Minibinder design against ribosomal RNA small subunit methyltransferase G

The target is ribosomal RNA small subunit methyltransferase G, a bacterial enzyme that methylates 16S rRNA.

Target sequence: MNPEEFILELSKHNFELSDKQKQQFKLYFKYLIEVNEHVNLTRITEENEVYLKHFFDSVTPLFTFGEVFKDGATLCDVGAGAGFPSIPLKILNPTLKVTIVDSLAKRLTFLKNLIEKLGLTDVELVHGRAEDVGQNKLYREKFDLVTARAVARMSVLSEYCLPLVKKGGYFIALKGPKAEDELDDGQKALEVLGGKLVKEEELTLPHSKEERTLILVKKIKQTPKKYPRQAGTPRRKPIH

Starting binder, 69 residues: QPESGSVRLVVPPEEEALYRYLSRNPAAWRALLEAFGALDDGSDGEPTEAEEAAMRELVRRYVEQLERQ

Co-folded model of the target and the binder:
Amino acid sequence: MNPEEFILELSKHNFELSDKQKQQFKLYFKYLIEVNEHVNLTRITEENEVYLKHFFDSVTPLFTFGEVFKDGATLCDVGAGAGFPSIPLKILNPTLKVTIVDSLAKRLTFLKNLIEKLGLTDVELVHGRAEDVGQNKLYREKFDLVTARAVARMSVLSEYCLPLVKKGGYFIALKGPKAEDELDDGQKALEVLGGKLVKEEELTLPHSKEERTLILVKKIKQTPKKYPRQAGTPRRKPIH
Amino acid sequence: QPESGSVRLVVPPEEEALYRYLSRNPAAWRALLEAFGALDDGSDGEPTEAEEAAMRELVRRYVEQLERQ
């Protein structure tokens, strides 16, 4: 997917990019590749692959779950890495109030400069583990939306993310193919953490064989104070 | 500058002075980034405890250097 194809695909979904937004994605690509020469942020570095597997992939929740992306919504992105999915989402919907949580200093250092270069506002970067931030009263159950694009099992992601979601808000997981086995393992964790599976949407990225699964979880009750457990515990002993 | 960036960075209190210094000193920011690159084992997924600790220790050393100035 080249940049022109990216623009056309977004237009098919009724997202008409401004010249500013087009330039923001172009600058995002250039700066990501520049920094990635010194610090490993992504294995995906070819322009057409970045536009497909990072930029387009990141914005697919706007097409599939658009009804939950209300104007001015607060969004927390857990483990965004090089800013996926939250920064592409923020470019497409500048009204979002974004908080990025990441434990790795190299990523936050990159993201700080990126966000400044893109001229984005209402973005907060939090250096910390999701388990600690989810117990912090300034962040716990404060977000309309929480996103994660990660390889971790749904039981683990749910313990990172659901404690941050407001009651009545949503957790959105961006997964690769074959997320079905992970969902089977994650159902108990959702129930314990106050979430309810609302929708699972499978899609293929345009003009490719790249399969994705998007998972929408509604926060229907408060998460018990026990969760998230101490840092490291969710990965070692996932809720089952 | 009164609006030094549209980005709020929330870090442990001991790191705040370093990140303010880096915002005003592009050469120092570049040096820290390159130091991360020297530690980097190529991970782009969920970090290991060892990676988190190594990068936190690097940041701590830069804080100490700044405090000596």

The target's site includes an exposed strand (Val123 to His127), a helix (Ala105 to Glu116) and loops bearing Asn40, Thr42, Leu104 and Arg129. The starting binder pairs its own strand with the target's, and adds contacts from three helices and an acidic loop. All structures and binding outcomes here come from computer prediction rather than measurement. Replacements always refer to the binder, and each step is compared with the current lead, initially the starting design.

Step 1. With leucine 9 to valine in the strand, plus glutamate 34 to leucine and phenylalanine 36 to arginine in the second helix, predicted affinity falls. The binder settles differently. Val9 loses leucine's packing against target Lys112 and Leu125, Arg36 gives up the ring's contacts with target Ala105, Lys106 and Thr109, and Leu34 finds no lasting partner. Lost nonpolar packing is a plausible cause.

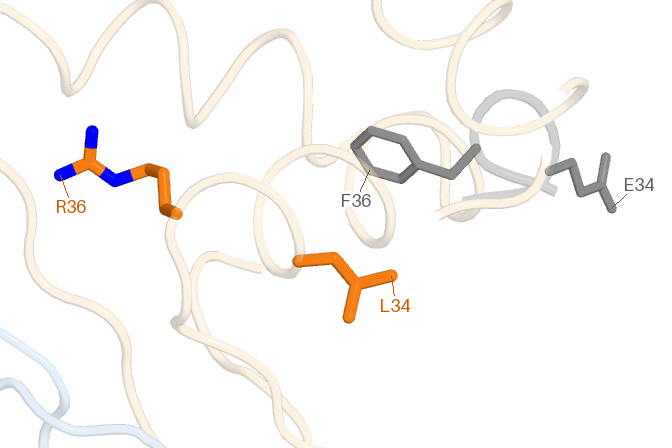
Phenylalanine 36 to arginine and glutamate 34 to leucine, old binder overlaid on the new pose, with old side chains gray, new ones orange and target residues blue, though none is near enough to appear here. Each close-up shows one of several predicted models, with close polar atoms joined by dashes; only those that persist from model to model count as bonds in the text.

Step 2. Tryptophan 29 to leucine and phenylalanine 36 to aspartate (second helix), aspartate 44 to serine (loop) and methionine 55 to alanine (third helix) are predicted to weaken binding greatly. No reliable complex emerges. The original residues touch target Tyr31, Thr42, Leu104 and the Ala105 helix, so several supports change together and none can be singled out.

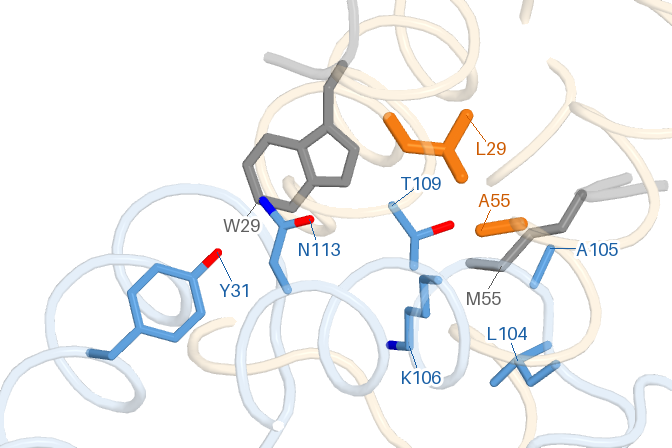
Tryptophan 29 to leucine and methionine 55 to alanine, overlaid on the earlier pose beside target Tyr31, Leu104, Lys106, Thr109 and Asn113.

Step 3. Serine 6 to proline and aspartate 44 to glutamate in loops, with tryptophan 29 to leucine and alanine 38 to arginine in the second helix, raise predicted affinity sharply. The longer Glu44 keeps its contact with target Thr42 and adds hydrogen bonds to the Arg43 backbone and, through its own backbone, to Arg107. That reach may help. Leu29 retains only target Asn113, Pro6 grazes Val123, and Arg38 has no steady partner. All four carry forward in the current lead.

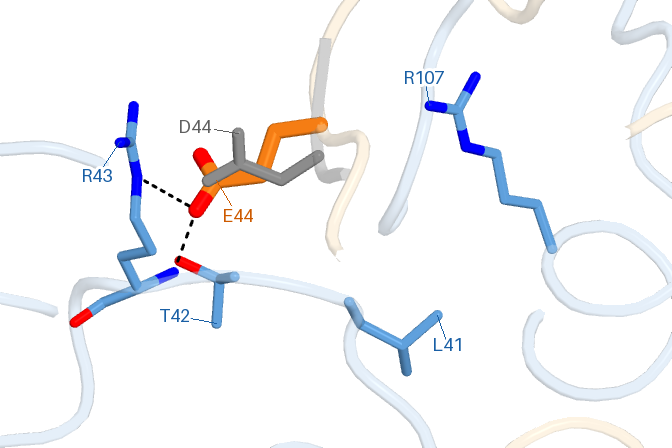
Aspartate 44 to glutamate, with target Leu41, Thr42, Arg43 and Arg107.

Step 4. Leucine 9 to isoleucine (strand), tyrosine 19 to phenylalanine (first helix), and leucine 29 to methionine and glutamate 34 to isoleucine (second helix) underperform badly in silico. The binder cannot be placed with certainty. Phenylalanine lacks the hydroxyl that bonds to target Thr109, and isoleucine's branching may fit poorly against Lys112 and Leu125. Even conservative replacements can be costly in combination.

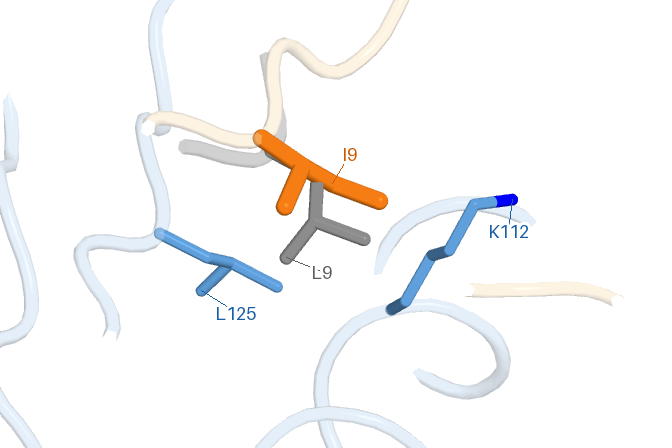
Leucine 9 to isoleucine, with target Lys112 and Leu125.

Step 5. Leucine 29 to tryptophan in the second helix and methionine 55 to glutamine in the third are disfavored by the calculation. Trp29 covers target Thr109 and Lys112 as well as Asn113, and Gln55 hydrogen-bonds to the target backbone at Ala105 and Lys106. However, binder Tyr19 loses its hold on Thr109 and Lys112, suggesting that the two rings compete for one surface.

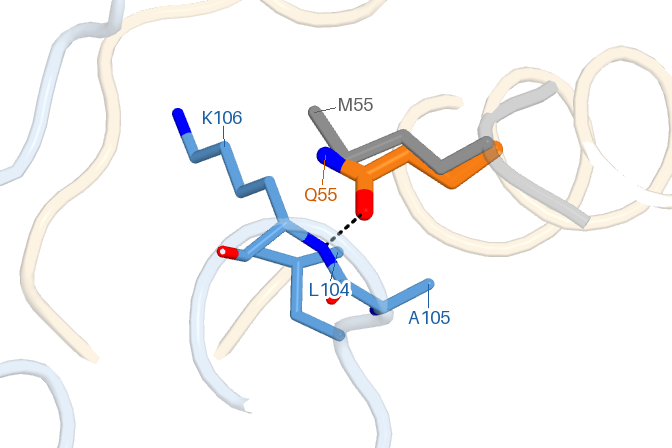
Methionine 55 to glutamine, with target Leu104, Ala105 and Lys106.

Step 6. Predicted affinity falls steeply with leucine 9 to alanine in the strand and serine 23 to glutamine in the first helix. The model yields no dependable arrangement. Alanine is probably too short to span target Lys112 and Leu125, and glutamine may overshoot serine's hydrogen bonds to Lys112 and Glu116.

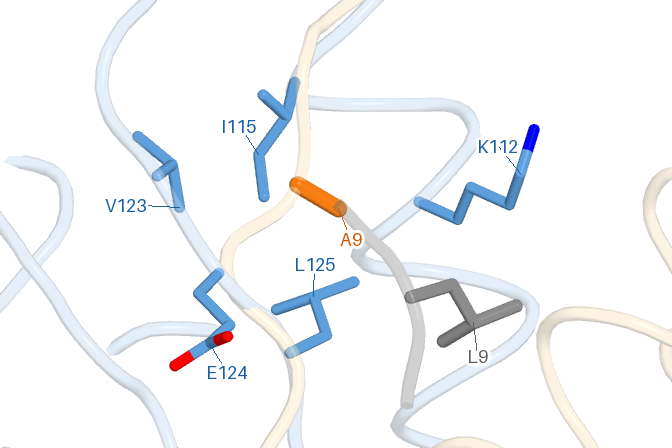
Leucine 9 to alanine, overlaid on the earlier pose beside target Lys112, Ile115 and Leu125.

Step 7. Arginine 8 to glutamine in the strand and glutamate 15 to phenylalanine in the first helix are predicted to destabilize the complex severely. Gln8 preserves the backbone pairing with target Val123 and Leu125 but loses the salt bridge and packing with Glu124. Phe15 rests on target His127, while binder Ser23 loses its hydrogen bonds. Strand pairing seems to need side-chain support.

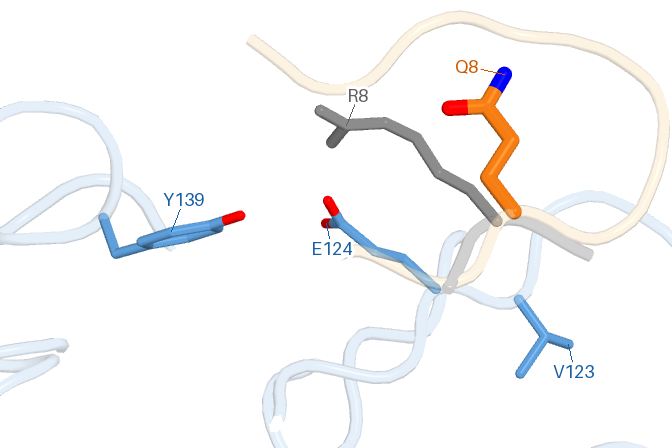
Arginine 8 to glutamine, with target Val123, Glu124 and Tyr139.

Step 8. The calculation strongly disfavors glycine 42 to serine with glutamate 44 to serine, both in the acidic loop. No trustworthy complex results. In the current lead, the Gly42 backbone bonds to target Asn40, and Glu44 engages Thr42, Arg43 and Arg107. Serine at 44 lacks both the reach and the charge that presumably suit this basic patch.

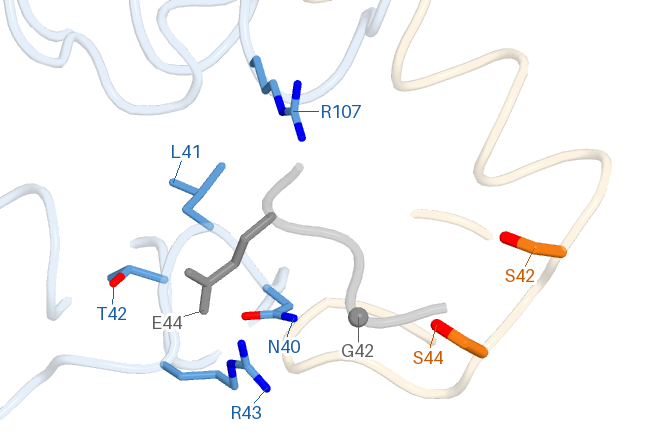
Glutamate 44 to serine and glycine 42 to serine, overlaid on the earlier pose beside target Asn40, Thr42, Arg43 and Arg107.

Step 9. Serine 23 to threonine (first helix) and glutamate 52 to glutamine (third helix) are predicted to weaken binding substantially. The binder's position becomes uncertain. Neutral glutamine cannot reproduce the salt bridge to target Arg129, and threonine's extra methyl may crowd the contact with Lys112 and Glu116.

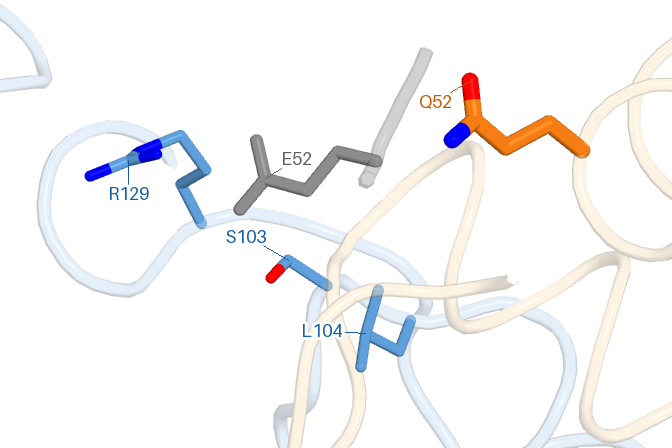
Glutamate 52 to glutamine, overlaid on the earlier pose beside target Ser103, Leu104 and Arg129.

Step 10. Glutamate 34 to alanine in the second helix and glycine 42 to asparagine in the loop send predicted affinity far down. No clear binding mode appears. Glu34 had rested against target His38 and Gly42 had bonded to Asn40, but these modest contacts do not readily explain so large a loss.

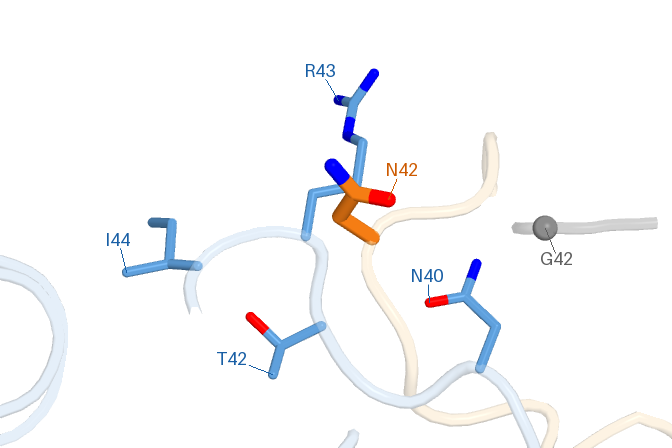
Glycine 42 to asparagine, overlaid on the earlier pose beside target Asn40, Thr42, Arg43 and Ile44.

Step 11. Proline 2 to methionine and valine 11 to threonine (loops), tyrosine 19 to proline (first helix) and glutamate 49 to serine (third helix) heavily underperform in silico. The complex cannot be modelled reliably. Of the original residues, only Tyr19 has substantial contacts, with target Thr109 and Lys112. Proline removes that side chain and tends to break helices, making it the likeliest cause.

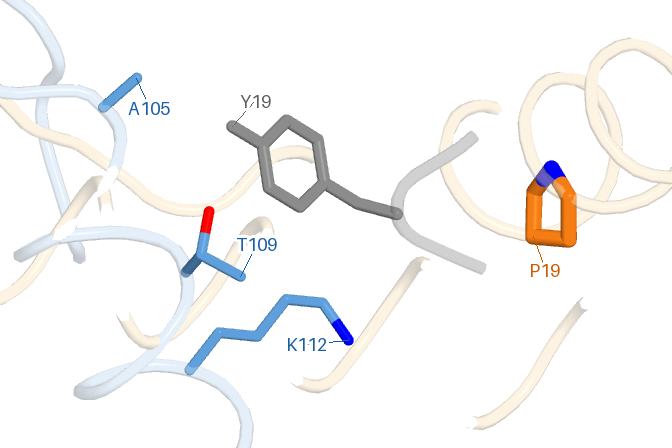
Tyrosine 19 to proline, overlaid on the earlier pose beside target Ala105, Thr109 and Lys112.

Step 12. Glutamate 3 to arginine and proline 47 to alanine (loops), leucine 29 to arginine (second helix) and glutamate 52 to alanine (third helix) are predicted to destabilize the complex greatly. Placement is again unresolved. The replacements remove the proline ring lying on target Leu104 and the carboxylate bound to Ser103 and Arg129. They also put a positive charge beside target Asn113, next to Lys112, which may add to the loss.

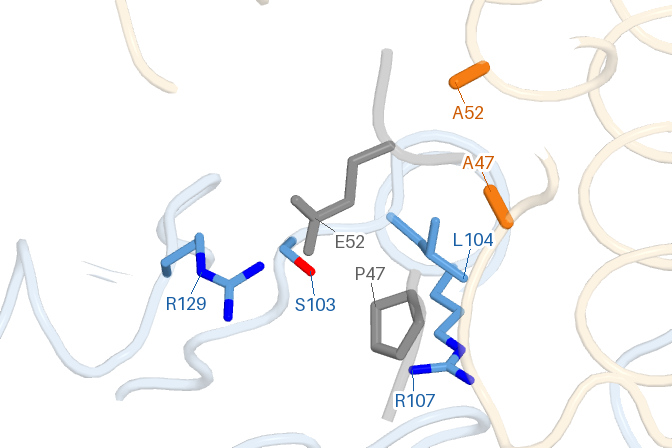
Glutamate 52 to alanine and proline 47 to alanine, overlaid on the earlier pose beside target Ser103, Leu104, Arg107 and Arg129.

Step 13. Leucine 33 to phenylalanine (second helix), glycine 42 to aspartate (loop) and methionine 55 to aspartate (third helix) are predicted to strengthen binding. Where leucine touched only target Val35, Phe33 also reaches Val39, Thr109 and Phe110, apparently filling a largely nonpolar hollow. Asp55 bonds to the target backbone at Ala105 and Lys106. Gln55 did likewise in step 5, so those bonds alone do not ensure a gain. Asp42 loses the bond to target Asn40 and only brushes the basic patch, while binder Asp41 gains a salt bridge to Lys106. All three enter the current lead.

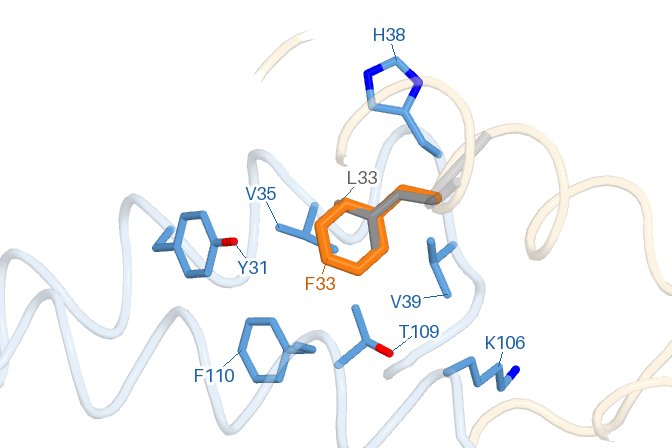
Leucine 33 to phenylalanine, with target Tyr31, Val35, Val39, Thr109 and Phe110.

Step 14. With leucine 9 to proline in the strand and glutamate 34 to aspartate in the second helix, predicted affinity falls. Asp34 gains a hydrogen bond to target His38, but Pro9 leaves Lys112 and Leu125. Binder Val7 also loses packing and Arg8 loses its backbone pairing with target Val123, consistent with proline distorting the strand.

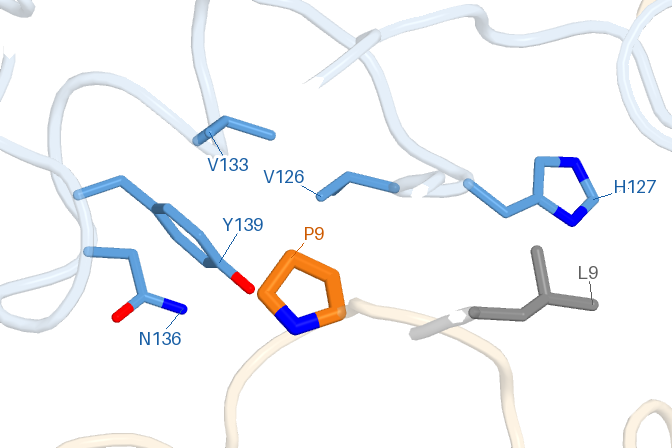
Leucine 9 to proline, old binder overlaid on the new pose, with target Val126, His127 and Tyr139.

Step 15. Glycine 5 to proline and serine 43 to proline in loops, with serine 23 to aspartate in the first helix, leave predicted affinity essentially unchanged. Asp23 forms a salt bridge with target Lys112 but sits near the like-charged Glu116. Pro43 extends its packing to target Leu41 and Arg43 as binder Glu44 loses contacts there, and Pro5 merely skims Thr121. Gains and losses seem to cancel, and the current lead stays.

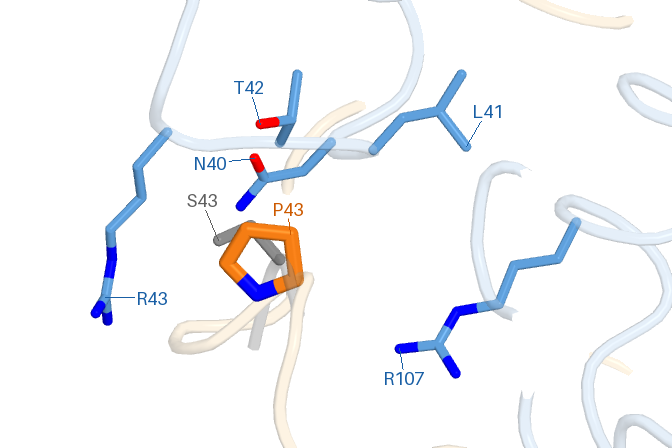
Serine 43 to proline, with target Asn40, Leu41, Thr42, Arg43 and Arg107.

Step 16. Valine 7 to histidine, just before the strand, and tyrosine 19 to tryptophan, in the first helix, are strongly disfavored by the calculation. His7 gains a hydrogen bond to target Glu116 but gives up Leu125. Trp19 still lies on target Thr109, while binder Ser23 loses its bond to Lys112. The larger rings may disturb this closely fitted region.

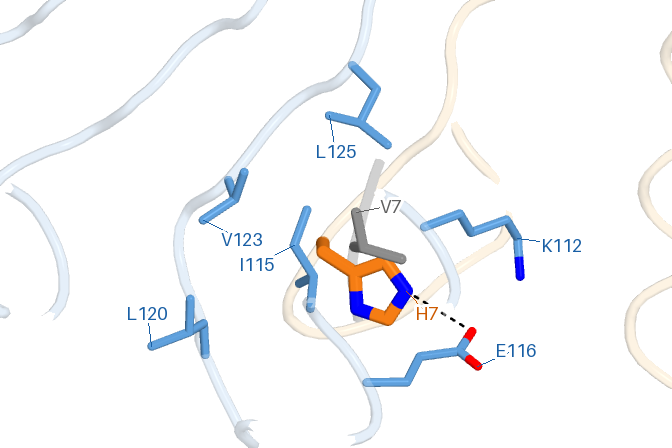
Valine 7 to histidine, with target Lys112, Ile115, Glu116 and Leu125.

Step 17. Glutamate 34 to alanine in the second helix and tyrosine 62 to phenylalanine in the third outperform the current lead in silico. Ala34 drops the contact with target His38, and neither residue at 62 touches the target steadily. Binder Glu46 gains a salt bridge to target Arg129, but direct contacts at the replaced positions do not explain the gain. Ala34 also appeared in step 10, so its effect evidently depends on context or companions. Both replacements are kept.

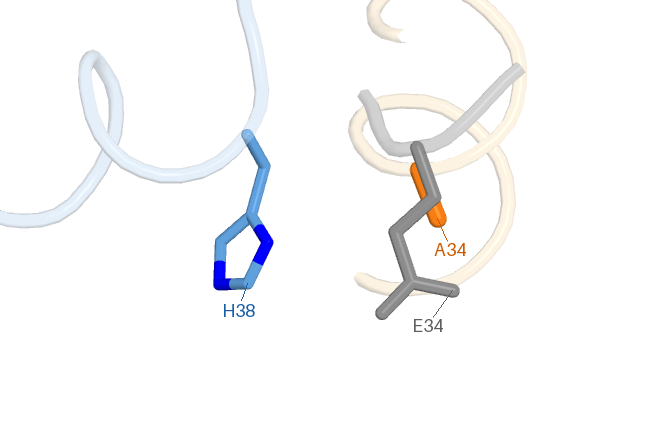
Glutamate 34 to alanine, with target His38.

The best design combines steps 3, 13 and 17, and its predicted affinity is far above that of the start.

Final sequence: QPESGPVRLVVPPEEEALYRYLSRNPAALRALFAAFGRLDDDSEGEPTEAEEAADRELVRRFVEQLERQ

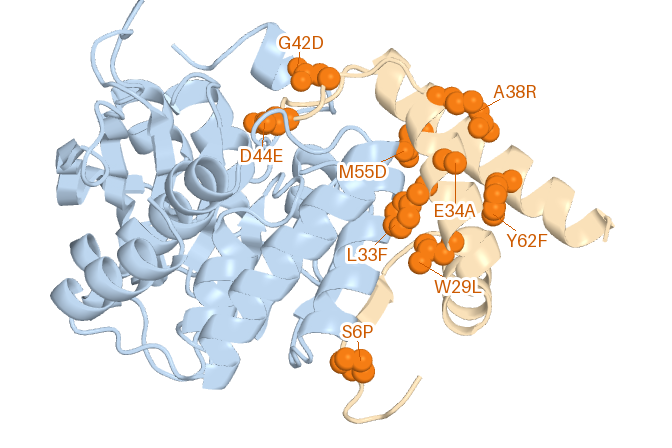
The final complex, target pale blue and binder pale orange, with side chains that differ from the start as orange spheres.

Since replacements always came in groups, individual preferences are inferred. The predictions favor an intact binder strand paired with target Val123 to His127, with nonpolar Val7 and Leu9 against Leu125 and positive Arg8 facing Glu124. Along the target's Ala105 helix, they favor tyrosine at binder position 19, a small polar residue at 23, leucine at 29, and phenylalanines at 33 and 36.

Toward the basic side of the site, they favor acidic binder residues: Asp41 by target Lys106, Glu44 by Arg43, Glu46 by Arg129 and Arg235, Glu52 by Arg129, and Asp55 against the Ala105 and Lys106 backbone. They disfavor designs that replace Leu9, Tyr19 or Phe36, neutralize Arg8, Glu44 or Glu52, or add bulky rings that displace neighboring contacts.